The surface this nanobody covered was a patch where a helix, a loop and a β-strand meet on a BLUF domain-containing protein from Sphingomonadales. All the structures here were computed, and every statement about binding is a prediction from the modeled interface rather than a measurement.

Target sequence: MHRIIYISTAADGLTDAGVADIVATAERDNPANQLTGFLLYNQRNFLQMLEGPRDRIGSLMRRIISDERHHGIVMMVDEEIAARSCADWQMRWIRLSLDMGRRSEELQTSLPVLSPGATQIVRNFALLS

Starting nanobody (VHH): QVQLQESGGGSVQAGGSLRLSCVASGSTSNILITDWYRQAPGKQRELVAGITSGGKLTYGDFVKGRFTISRDNAKNTVYLQMDSLKPEDTAVYYCAAIVREGPFTFNGYWGHGTQVTVSS

Numbering runs sequentially along each chain, without an antibody scheme. In the starting model, the binder's CDR1 met R62 on the target helix, with I33 packing against it and D35 forming a salt bridge. CDR3 reached from that helix to the strand, while the binder's framework residues Y37 and W110 rested on target R63 and on target S66 and E68, respectively. Each trial was compared with the parent, meaning the best design up to that point.

Trial 1 combined D35W and F106V, and the variant was predicted to bind far worse, with no reliable docked arrangement. In the parent, D35 paired with target R62, and F106 in CDR3 packed against target I65 and M75. Tryptophan removed the negative charge and valine removed much of the hydrophobic reach, so either could have been responsible.

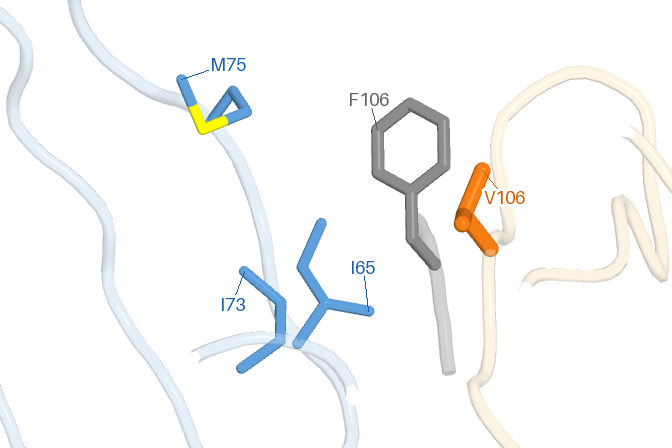
F106V overlaid on the parent's pose near target I65, I73 and M75, with the old side chain gray, the new one orange and target residues blue. Dashes in these pictures mark polar contacts in a single prediction; the text goes by what most predictions agree on, which may be fewer bonds.

Trial 2 made I33V and D35I, which also gave far worse predicted binding and left the binder's placement uncertain. Both CDR1 residues had engaged target R62. Valine offered less surface to pack against the arginine, and isoleucine could not balance its charge, but this trial could not separate those effects.

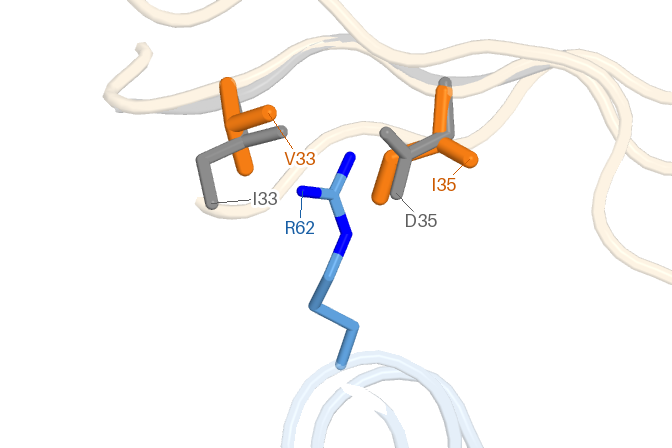
D35I and I33V overlaid on the parent's pose beside target R62.

With D35F and F106G in trial 3, the nanobody was predicted to bind much worse, and the model could not place it with confidence. Phenylalanine at 35 had no charge to offer target R62. Glycine at 106 could in principle keep the backbone hydrogen bond to target I73, but had no side chain to cover target I65 and M75.

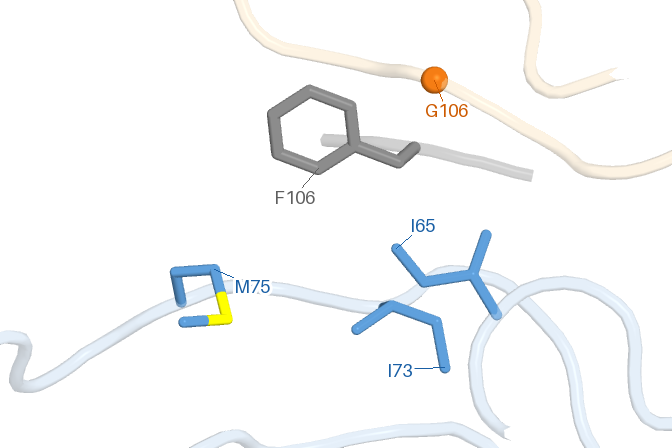
F106G overlaid on the parent's pose near target I65, I73 and M75.

Trial 4 introduced T52S in CDR2. It was predicted to bind better and became the parent. Neither threonine nor serine made a lasting contact with the target, so the contacts did not explain the gain.

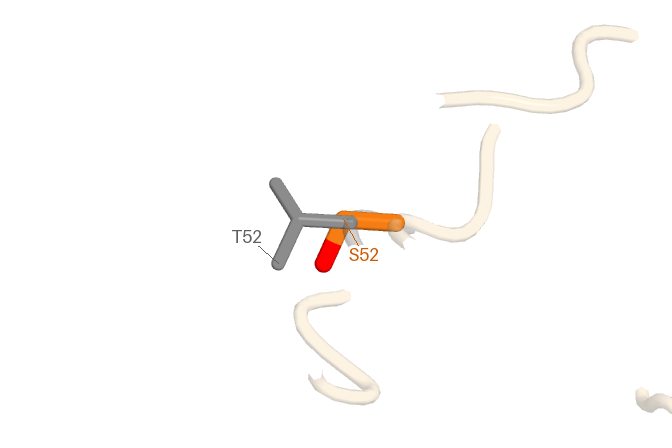
T52S, with no target residue close enough to be drawn.

In trial 5, T105V and N107R together were predicted to bind far worse, and no dependable complex emerged. In the parent's CDR3, T105 only grazed target I73 and V74, whereas N107 hydrogen-bonded to the backbone of target G72. Valine is about the size of threonine, but arginine is much longer than asparagine and may have been unable to fit that bond's geometry.

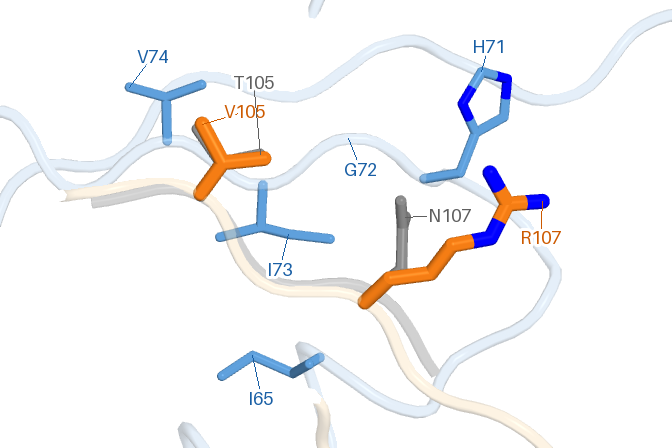
N107R and T105V near target I65, H71, G72, I73 and V74.

Trial 6 paired F104P with F106N, and predicted binding was far worse, without a trustworthy binding mode. The parent's F104 and F106 had made backbone hydrogen bonds to target M75 and I73, much as neighboring β-strands do. Proline lacks an amide hydrogen and restricts the backbone, while asparagine is a poor match for target I65 and M75. Either mutation could have unsettled this stretch.

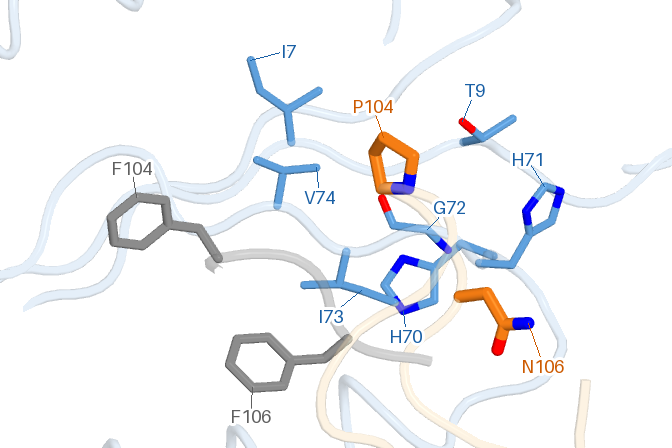
F106N and F104P overlaid on the parent's pose near target I7, T9 and H70 to V74.

T105L, in trial 7, was predicted to bind better and was carried forward alongside T52S. Where threonine had merely brushed target I73 and V74, leucine packed against target G72. Glycine leaves its backbone exposed, and the longer leucine was probably able to reach and cover that surface.

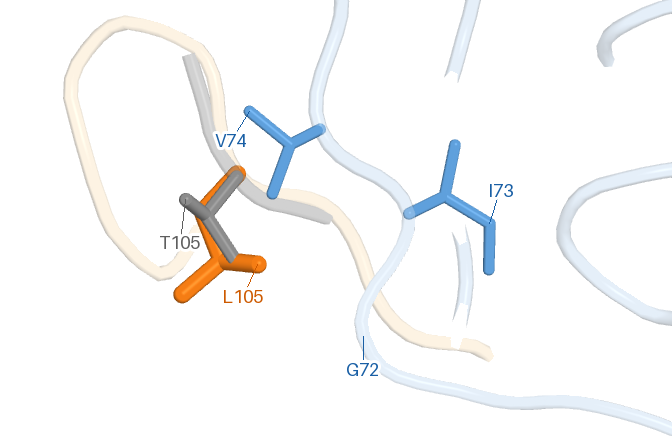
T105L beside target G72, I73 and V74.

Trial 8 tested G108F in CDR3, which was predicted to bind far worse and yielded no convincing docked structure. The binder's G108 had been close enough to the target helix to form a backbone hydrogen bond with I65. An aromatic ring there probably needed more room than the helix allowed.

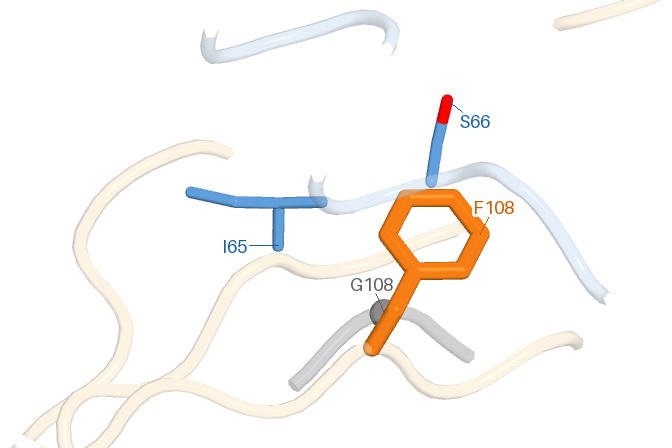
G108F beside target I65 and S66.

G108R followed in trial 9, again with far worse predicted binding and no settled placement. Arginine is flexible and charged, yet it fared like phenylalanine. Their shared feature is bulk, which suggested that crowding near target I65 was the problem.

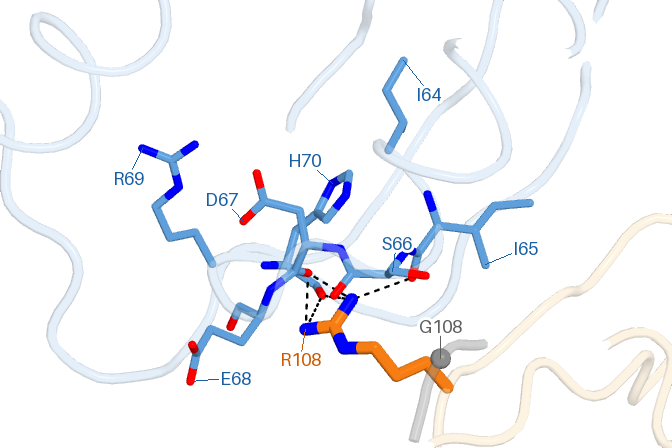
G108R near target residues I64 to H70.

Trial 10 made F106L, and the variant was predicted to bind worse. Leucine kept the backbone hydrogen bond to target I73 and the packing against target I65, but lost the contact with target M75. Being hydrophobic was apparently not enough, as the phenylalanine ring had spanned the gap between helix and strand.

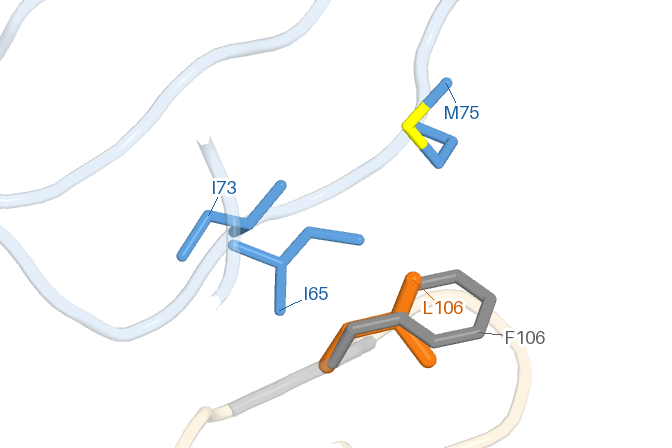
F106L near target I65, I73 and M75.

For I98L in trial 11, the prediction was far worse binding, with the docking left unresolved. I98 in CDR3 had packed against target R62 and I65. Leucine has the same size but branches one carbon farther out, so this spot may depend on isoleucine's exact shape, either for packing or for supporting the loop.

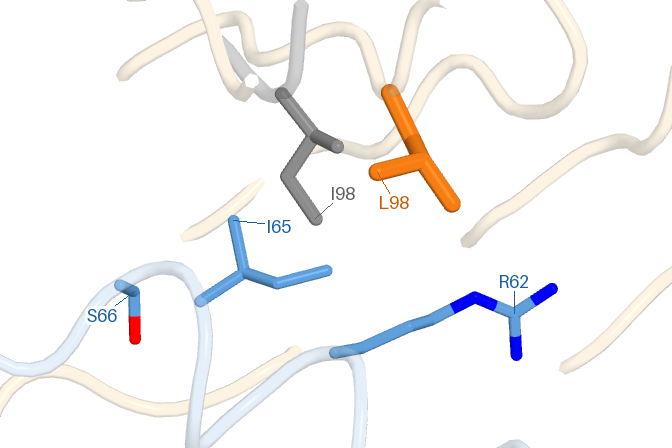
I98L near target R62, I65 and S66.

Trial 12, L105V, was predicted to bind worse. Valine gave up the packing on target G72 and only skimmed target I73 and V74, just as threonine had. That pointed to reach, more than hydrophobicity alone, as leucine's advantage. Valine did still allow a docked complex, making N107R the likelier cause of the disruption in trial 5.

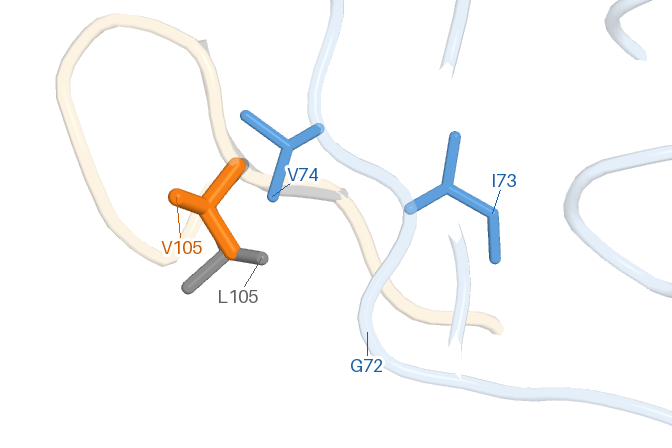
L105V beside target G72, I73 and V74.

Trial 13 combined I33V with L105T, and the pair was predicted to bind far worse. The binder's V33 kept only a faint contact with target R62, and T105 lost the packing on target G72. Trial 7 had already favored leucine over threonine, and the thinner cover on R62 plausibly added to the cost. Since a complex still formed with V33, the lost placement in trial 2 more likely involved D35I.

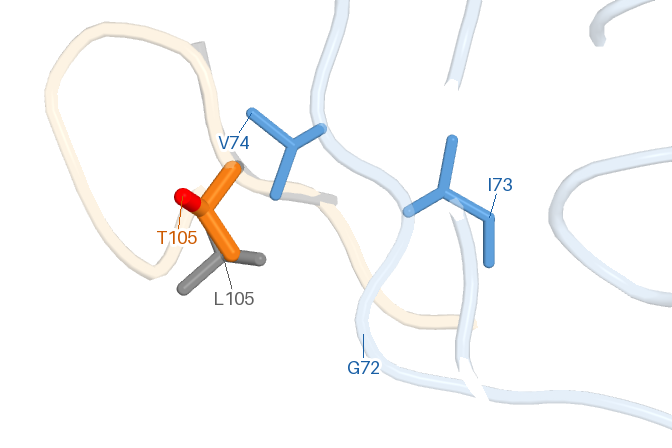
L105T beside target G72, I73 and V74.

F104Y in trial 14 was predicted to bind about as well as the parent and was not kept. Both residues made the same backbone hydrogen bond to target M75. The added hydroxyl found no steady partner, consistent with a contact that ran through the main chain.

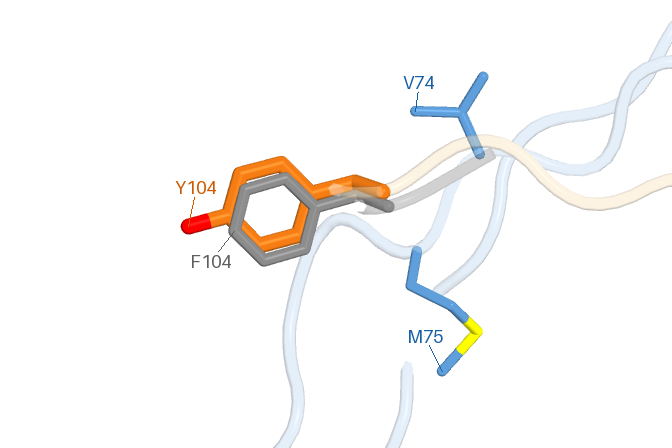
F104Y beside target V74 and M75.

Trial 15 made D35E, for which predicted binding was far worse. The binder shifted on the target, and glutamate held no stable contact where aspartate had formed the salt bridge to target R62. The hydrogen bond from T58 in the binder's CDR2 to that arginine disappeared too. With the charge unchanged, the extra methylene presumably put the carboxylate in the wrong place.

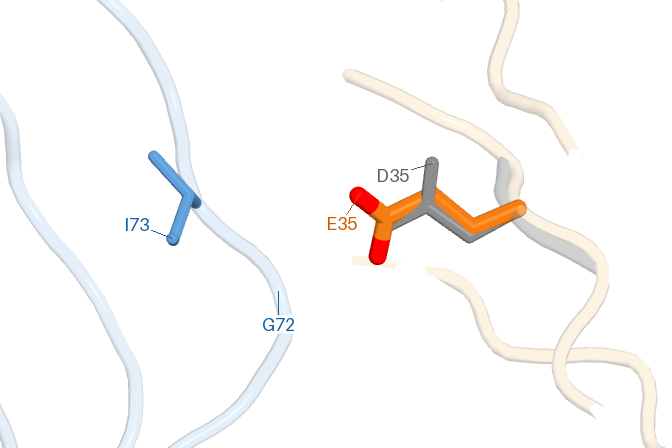
D35E near target G72 and I73, with the parent laid onto the variant's pose.

In trial 16, F104R and G108A together were predicted to bind better, and both were kept. R104 retained the backbone hydrogen bond to target M75 and also packed against that residue, probably through its aliphatic stem. A108 packed against target I65 and S66 in place of glycine's backbone hydrogen bond, suggesting room for a methyl group where larger side chains had not been tolerated. Neither mutation was tested alone, so the gain belonged to the pair.

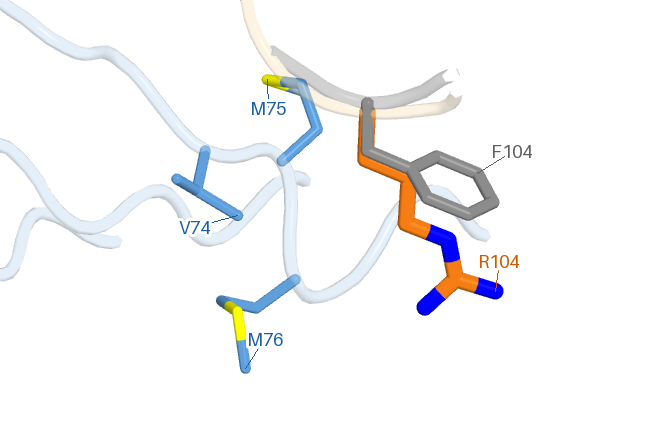
F104R beside target V74, M75 and M76.

Trial 17 tested N107L, which was predicted to bind far worse. The hydrogen bond to the backbone of target G72 was lost, and leucine made only glancing contact with target I65 and G72. Leucine resembles asparagine in shape but has no polar group, so the amide was probably what mattered.

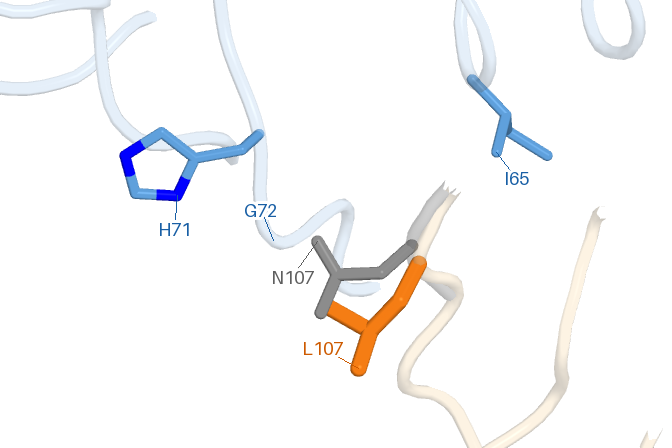
N107L near target I65, H71 and G72.

The best design overall was the one from trial 16, carrying T52S, F104R, T105L and G108A. It was predicted to bind far better than the starting nanobody, and its interface was modeled with confidence.

Final sequence: QVQLQESGGGSVQAGGSLRLSCVASGSTSNILITDWYRQAPGKQRELVAGISSGGKLTYGDFVKGRFTISRDNAKNTVYLQMDSLKPEDTAVYYCAAIVREGPRLFNAYWGHGTQVTVSS

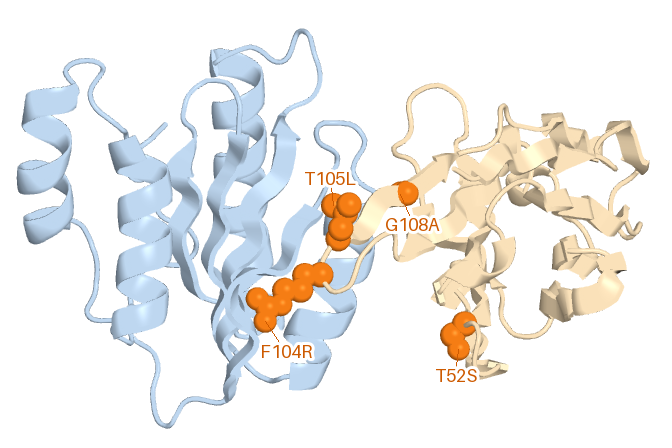
The whole final complex, with the target pale blue, the binder pale orange and the side chains that differ from the start as orange spheres.

On the helix, the predictions favored surrounding target R62 with the binder's D35 for a salt bridge, T58 for a hydrogen bond, and I33 and I98 for packing. Even the conservative D35E and I98L were costly in the models. Binder position 108, against target I65 and S66, needed to stay small, with alanine in the best design.

Along the loop and strand, the predictions favored backbone pairing from binder positions 104 and 106 to target M75 and I73. Position 106 did best with phenylalanine spanning target I65 and M75, while 104 accepted an aromatic residue or arginine. Target G72 was best served by leucine at 105 for packing and asparagine at 107 for a hydrogen bond. The binder's framework completed the final interface, with W110 on target S66 and E68 and R45 forming a salt bridge to that glutamate, though neither was varied. Serine was preferred to threonine at binder position 52 for reasons the contacts did not reveal.

The predictions argued against replacing the binder's D35, I98 or N107, shortening its side chains at 105 or 106, and adding bulk at 108. Valine at 33 and proline at 104 also deserve caution, although each was tested only alongside another mutation.